Client: The target is the DUF4761 domain-containing protein from Enterobacterales.

Target sequence: MQQVNYQLIRYKSHCSIYRGFSVHKLPRNATRKITQYRVTLGDDSFGKFDALAQATGFIDRLFEGRK

Starting nanobody, numbered sequentially: QVQLVESGGGLVQAGGSLRLSCAASGFTGSPIIMRWYRQAPGKEREWVAAIAIRFGMTYYADSVKGRFTISRDNAKNTVYLQMNSLKPEDTAVYYCNVLAADSGGGMSAYWGQGTQVTVSA

Structure prediction before any mutation:
Amino acid sequence: MQQVNYQLIRYKSHCSIYRGFSVHKLPRNATRKITQYRVTLGDDSFGKFDALAQATGFIDRLFEGRK
Amino acid sequence: QVQLVESGGGLVQAGGSLRLSCAASGFTGSPIIMRWYRQAPGKEREWVAAIAIRFGMTYYADSVKGRFTISRDNAKNTVYLQMNSLKPEDTAVYYCNVLAADSGGGMSAYWGQGTQVTVSA
């Protein structure tokens, strides 16, 4: 469904849905020094991002062809 | 080997309609997003519309909203672009593009050869 803006919908504590993609929040720990966000669609992973806006921006560019 | 074949282009008068098809085959990975682009002479290629394959969500450039409709046939792995209320500025070569997941966790883009759409005044 197309709208004027796209919504990030919180599905679980560390999982949100954006334009049909899952965005998983990976909190900081002893190994991961910053919060990161992993984008998936079904079984496919599309990498990790250092900020939520980077993850949603990546998804937006997939639809528009700007990578 | 991935192949994308566009069809349905042609010459039409302003106000008319055309339906483009893009038949996709040969993917080893998962197609994720199928897109239409167009390129008019002397201009850069521009995005027109997209459809997310799994969930069917559709997206349009502002210049075509309300006039163009992207859709797919799940059974045939084919995507369509219904173009209504055509204007001379819609004249371009229209390209089908598929973004597919590869086995390494990345994505690859595949392009068709293009189909000419000409809209006369």

Consultant: All structures and binding changes here are computed predictions, not laboratory measurements.

Client: What do S30Y, I32Y and R35D, all in the binder's CDR1, do together?

Consultant: They reduce predicted binding. Neither this candidate nor the starting design is placed reliably on the target, so contacts cannot explain why. The start remains the parent, the best design so far, on which each candidate is built.

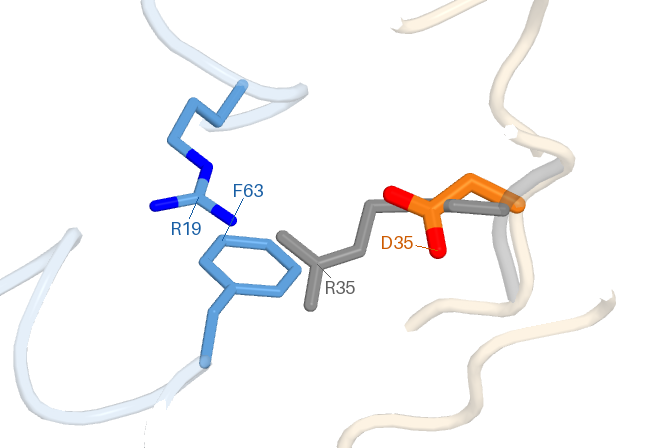
R35D near target R19 and F63, with the old binder overlaid on the new pose; the old side chain is gray, the new one orange and target residues blue. These views use one predicted model apiece and draw its polar contacts as dashes; the text counts only contacts that most of the models share.

Client: How about R35K in CDR1 with L99Y in CDR3?

Consultant: The modelled interaction gets weaker. Lysine preserves the positive charge and tyrosine adds an aromatic ring, but there is no dependable pose in which to interpret either replacement.

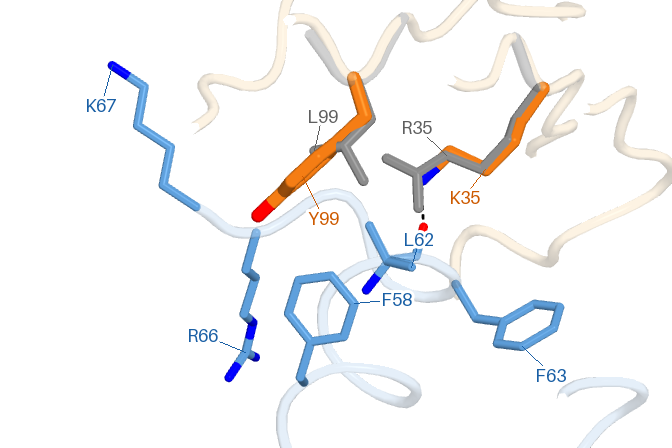
R35K and L99Y near target F58, L62, F63, R66 and K67, with the old binder overlaid on the new pose.

Client: And R54W with T58I, both in CDR2?

Consultant: Predicted binding is essentially unchanged. The loop becomes more hydrophobic, yet the binder's placement stays uncertain, and neither replacement is kept.

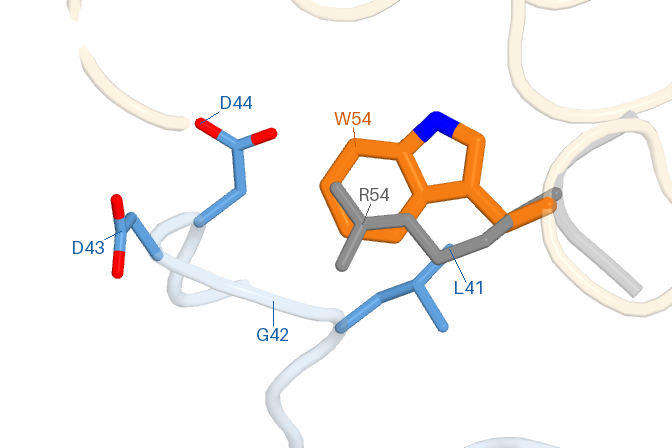
R54W beside target L41, G42, D43 and D44.

Client: What if CDR2 takes A50W and A52K?

Consultant: That is predicted to be damaging. Two methyl groups give way to a bulky ring and a long, charged chain, though without a trustworthy pose the cause is unclear.

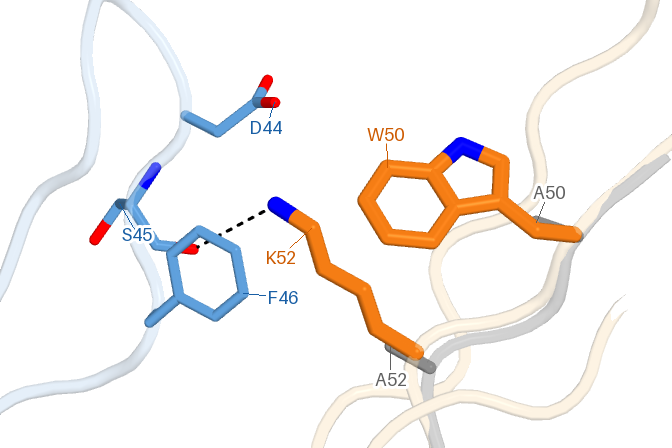
A50W and A52K near target D44, S45 and F46, with the old binder overlaid on the new pose.

Client: What comes of R35N in CDR1 and L99E in CDR3?

Consultant: Predicted binding is reduced. The pair removes a positive charge and adds a negative one, but which target residues meet these positions is unresolved.

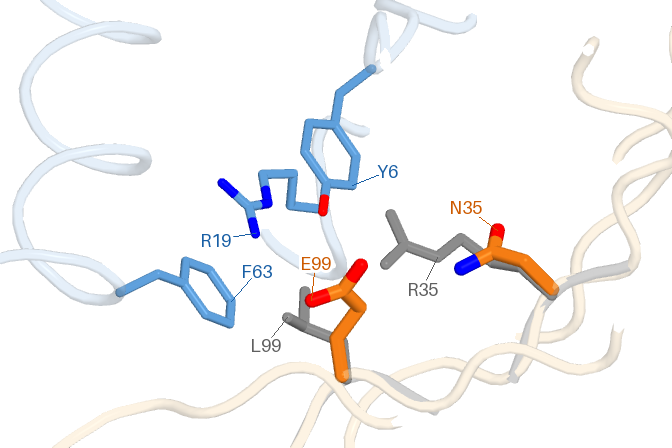
R35N and L99E near target Y6, R19 and F63, with the old binder overlaid on the new pose.

Client: How does a candidate with R54I and F55Y in CDR2 fare?

Consultant: Its modelled interaction is weaker than the parent's. It loses a charge and gains a ring hydroxyl, with no reliable contacts to show which matters.

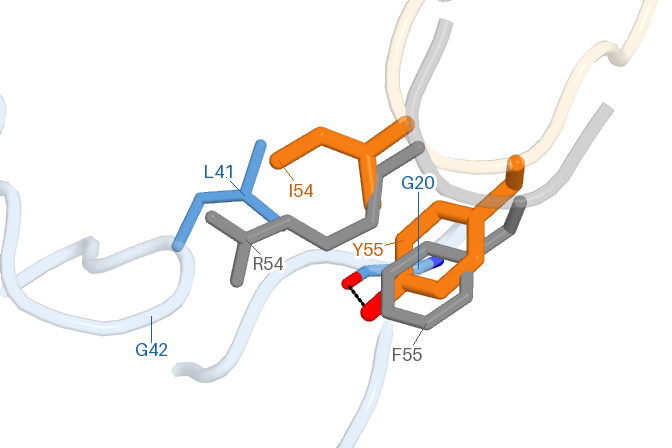
R54I and F55Y beside target G20, L41 and G42.

Client: What about I33D in CDR1 with Y59H in CDR2?

Consultant: These more polar replacements are predicted to be damaging. The binder still has no clear placement to explain the result, and the starting design remains the parent.

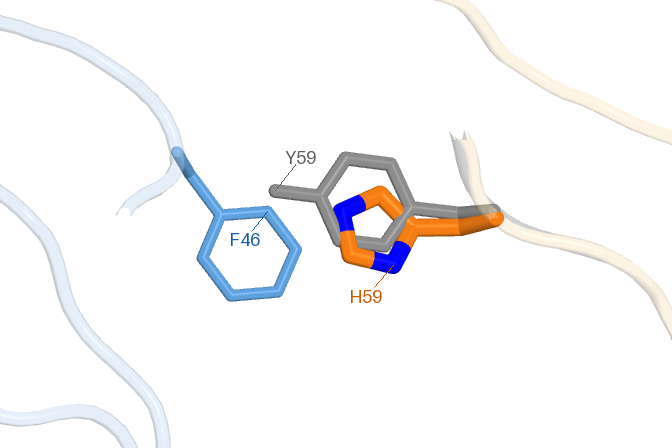
Y59H near target F46, with the old binder overlaid on the new pose.

Client: Suppose A52L and Y59V in CDR2 come with G105E in CDR3?

Consultant: Predicted binding is greatly improved, and this candidate becomes the parent. A credible pose appears where there was none. Binder L52 rests against target G20, F21 and F63, and binder V59 also meets F63. Binder E105 forms a salt bridge with target R38, hydrogen-bonds to S45 and lies along S45, F46 and G47.

The aliphatic side chains plausibly suit the target's aromatic patch, while glutamate supplies reach and charge that glycine lacks. All three arrive together, so none earns the credit alone.

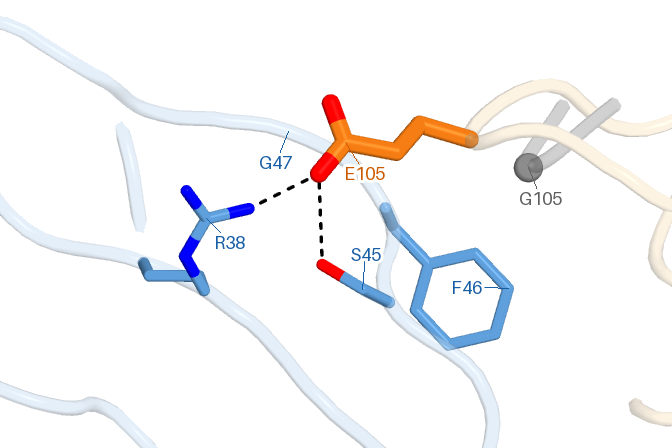
G105E with target R38, S45, F46 and G47.

Client: On that parent, what do L99D and A109E in CDR3 do?

Consultant: The modelled interaction gets stronger, and both are carried forward. The contacts do not account for it. Binder L99 sits against target L62, whereas D99 only grazes it, and position 109 has no consistent partner before or after. Binder S30 also loses its hydrogen bond to target D44, and binder I33 its contact with target F21. The added negative charge may suit the target's basic end, R66 and K67, but that is conjecture.

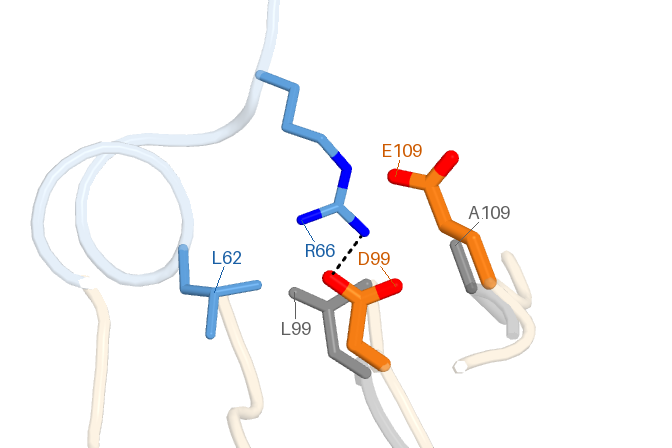
L99D and A109E with target L62 and R66.

Client: What happens with S30E in CDR1 and R54L in CDR2?

Consultant: Predicted binding is sharply reduced, so the parent stays. There, binder S30 brushes target D44 and binder R54 leans on target L41, while the candidate has no reliable pose. Glutamate might repel D44, or leucine might fit less well than the longer arginine; the pair cannot separate these possibilities.

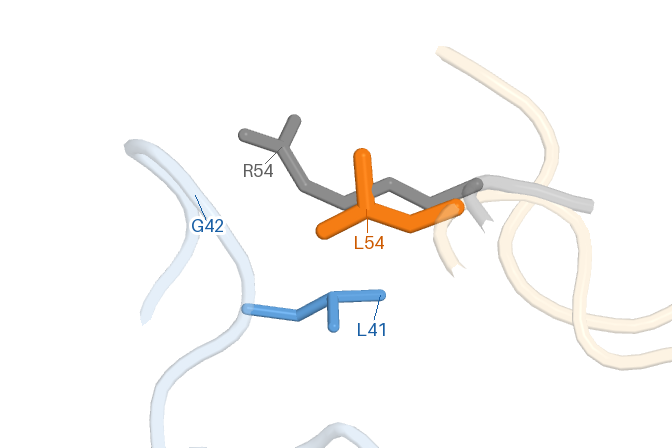
R54L near target L41 and G42, with the candidate overlaid on the parent's pose.

Client: And D99P with G104L, in CDR3?

Consultant: They are predicted to be severely damaging. The parent's D99 and G104 only skim target L62 and S45, respectively, yet replacing them leaves the binder without a clear placement. Proline restricts the backbone and leucine removes glycine's freedom, so altered loop shape is a reasonable guess.

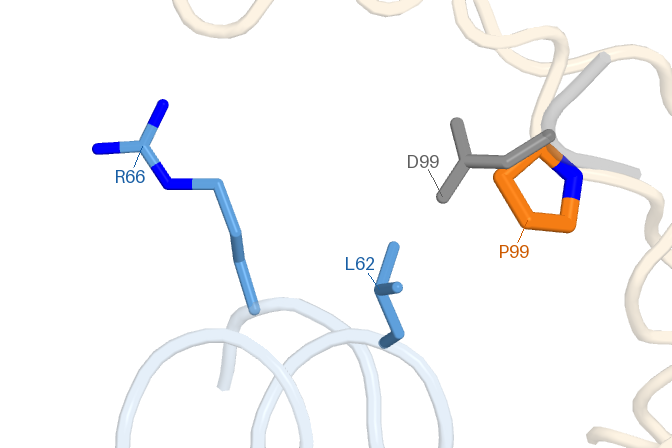
D99P with target L62 and R66.

Client: What about S103G and M107L in the same loop?

Consultant: This pair is predicted to be advantageous and joins the parent. Position 103 makes no lasting target contact with either side chain. Binder L107 lies against target F46 and L62, as methionine does, and binder D99 now sits more closely against L62. Branched leucine may fit that hydrophobic surface better, or glycine may let the loop settle.

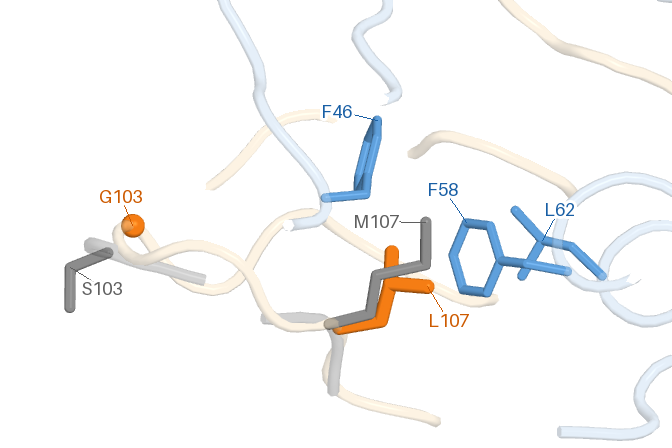
S103G and M107L with target F46, F58 and L62.

Client: How do F55T in CDR2 and E105S in CDR3 turn out?

Consultant: The modelled interaction gets much weaker. Binder F55 covers target G20 and L41, while T55 finds no steady partner. Binder S105 retains contact with target F46 but gives up the R38 salt bridge, the S45 hydrogen bond and the packing along S45 and G47. Elsewhere, binder M57 leaves target G20 and binder R54 gains target G42. Both new side chains are probably too short for their sites, and serine also lacks the charge.

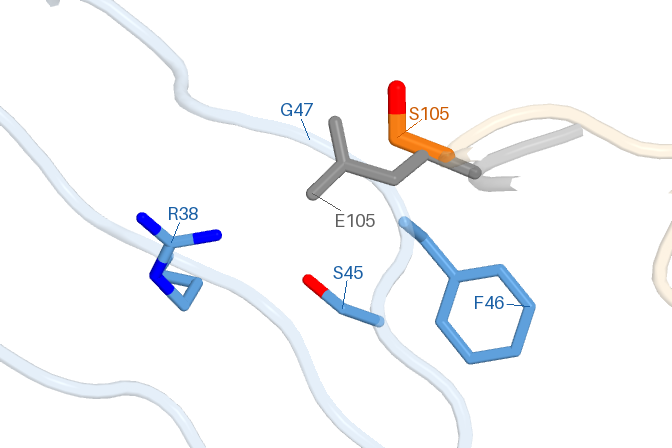
E105S with target R38, S45, F46 and G47.

Client: What of I32N and R35Y in CDR1, plus G104N in CDR3?

Consultant: Predicted binding is greatly reduced, and no dependable pose survives. In the parent, binder I32 nestles among target F21, L41 and F46, a hydrophobic cluster likely to suit asparagine poorly. Binder R35 hydrogen-bonds to the backbone of target L62 and touches G65, while binder G104 just reaches target S45. Any of the three replacements could contribute.

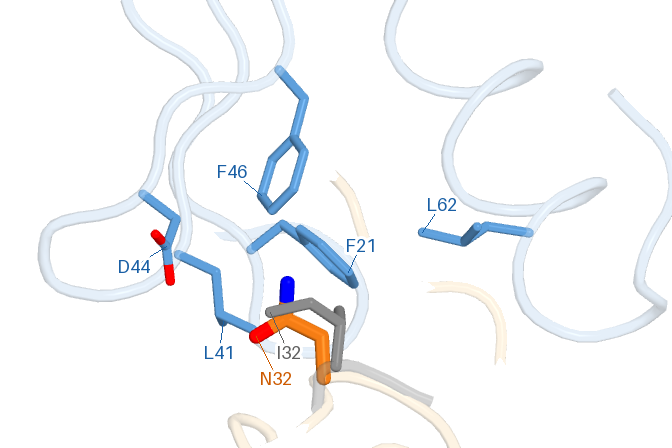
I32N near target F21, L41, D44, F46 and L62, with the candidate overlaid on the parent's pose.

Client: What is the effect of S30T in CDR1 with F55W in CDR2?

Consultant: The pair is predicted to be tolerated, with binding about level, and the parent is retained. Binder T30 turns a glancing contact with target D44 into a hydrogen bond. Binder W55 stays against target G20 and hydrogen-bonds to its backbone, but loses phenylalanine's contact with L41. Binder D99 also loses its packing against target L62. The gains and losses may cancel.

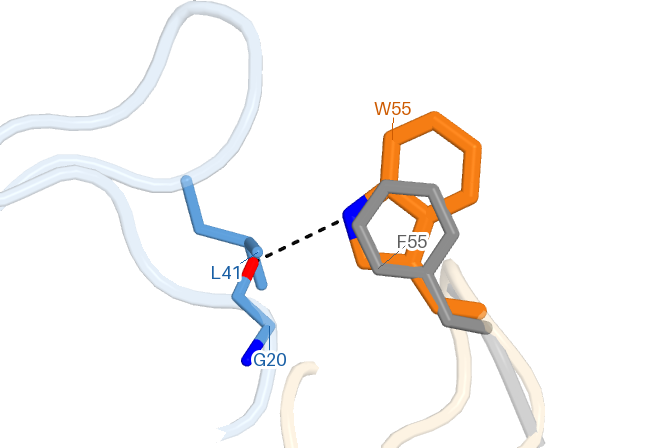
F55W with target G20 and L41.

Client: What if D99L and E105G restore two starting residues in CDR3?

Consultant: The modelled interaction gets weaker. Binder L99 still meets target L62 but cannot make the salt bridge that D99 has with target K67 in the current parent. Binder G105 only grazes target S45 and F46, losing the R38 salt bridge and the S45 hydrogen bond. This suggests the acidic residues help, without showing how much each contributes.

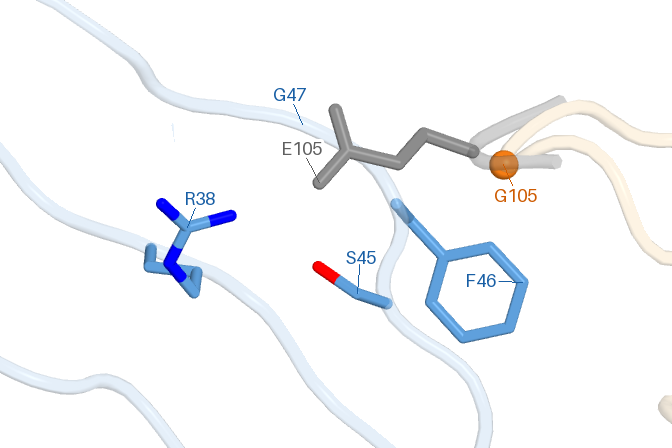
E105G with target R38, S45, F46 and G47.

Client: How does I32V with R35Y, in CDR1, compare?

Consultant: It is predicted to be highly damaging, and the placement becomes uncertain. Valine stays hydrophobic but may fall short of target F21, L41 and F46. Tyrosine removes a positive charge near target K67, yet may sacrifice arginine's hydrogen bond to the target L62 backbone. Both candidates containing R35Y lose heavily, but both also alter binder I32, so the blame stays open.

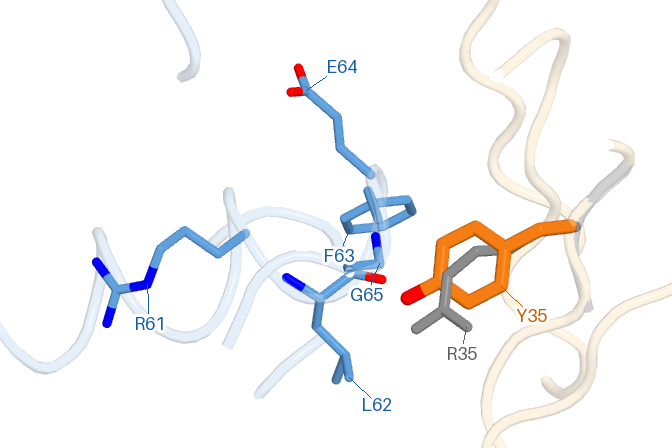
R35Y near target R61, L62, F63, E64 and G65, with the candidate overlaid on the parent's pose.

Client: And A50I in CDR2 with D99Y in CDR3?

Consultant: Predicted binding is steeply reduced, with no reliable pose. The parent's small A50 fits against target F63, where isoleucine could be crowded. Its D99 touches target L62 and pairs with K67, and tyrosine there adds bulk while removing the charge. Neither replacement is kept.

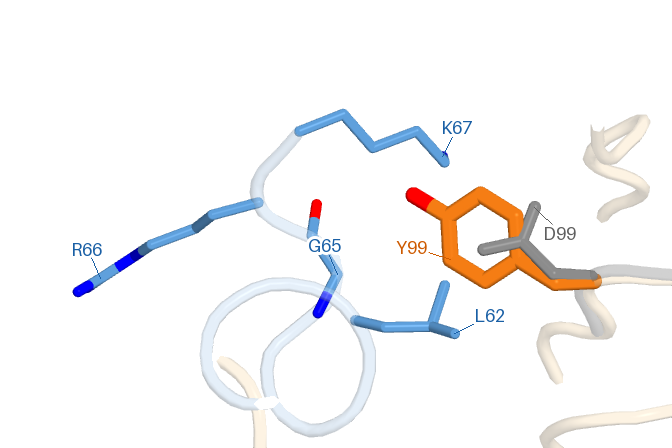
D99Y near target L62, G65, R66 and K67, with the candidate overlaid on the parent's pose.

Client: Which design is best overall?

Consultant: The parent carrying A52L, Y59V, L99D, S103G, G105E, M107L and A109E. Its predicted binding is greatly improved over the start, although confidence in the modelled interface is only moderate.

Its sequence: QVQLVESGGGLVQAGGSLRLSCAASGFTGSPIIMRWYRQAPGKEREWVAAILIRFGMTVYADSVKGRFTISRDNAKNTVYLQMNSLKPEDTAVYYCNVDAADGGEGLSEYWGQGTQVTVSA

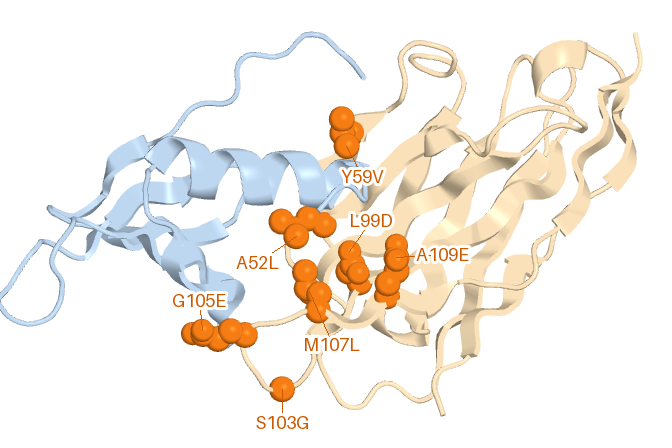
The whole final complex, with the target pale blue, the binder pale orange and side chains that differ from the start as orange spheres.

Client: So what does this target want from a binder?

Consultant: The predictions favor hydrophobic coverage of target F21, L41, F46, L62 and F63. The binder supplies it through aliphatic I32, I33, L52, V59 and L107, a small A50, and an aromatic ring at 55 over target G20. Binder R54 and M57 extend the contact across target L41, R19 and G20.

Around that patch, they favor acidic CDR3 residues facing basic target residues. In the final model, binder E105 pairs with target R38, and binder D99 and E109 both pair with target K67. Hydrogen bonds to the target backbone complete the interface: binder R35 reaches target L62, framework W47 reaches target F63, and framework D62 reaches target M1 and Q2.

They disfavor candidates that replace binder I32 or R35, enlarge A50, shorten F55 or E105, put proline or tyrosine at 99, or give G104 a side chain. Every candidate combines replacements, so these preferences for individual positions remain inferences.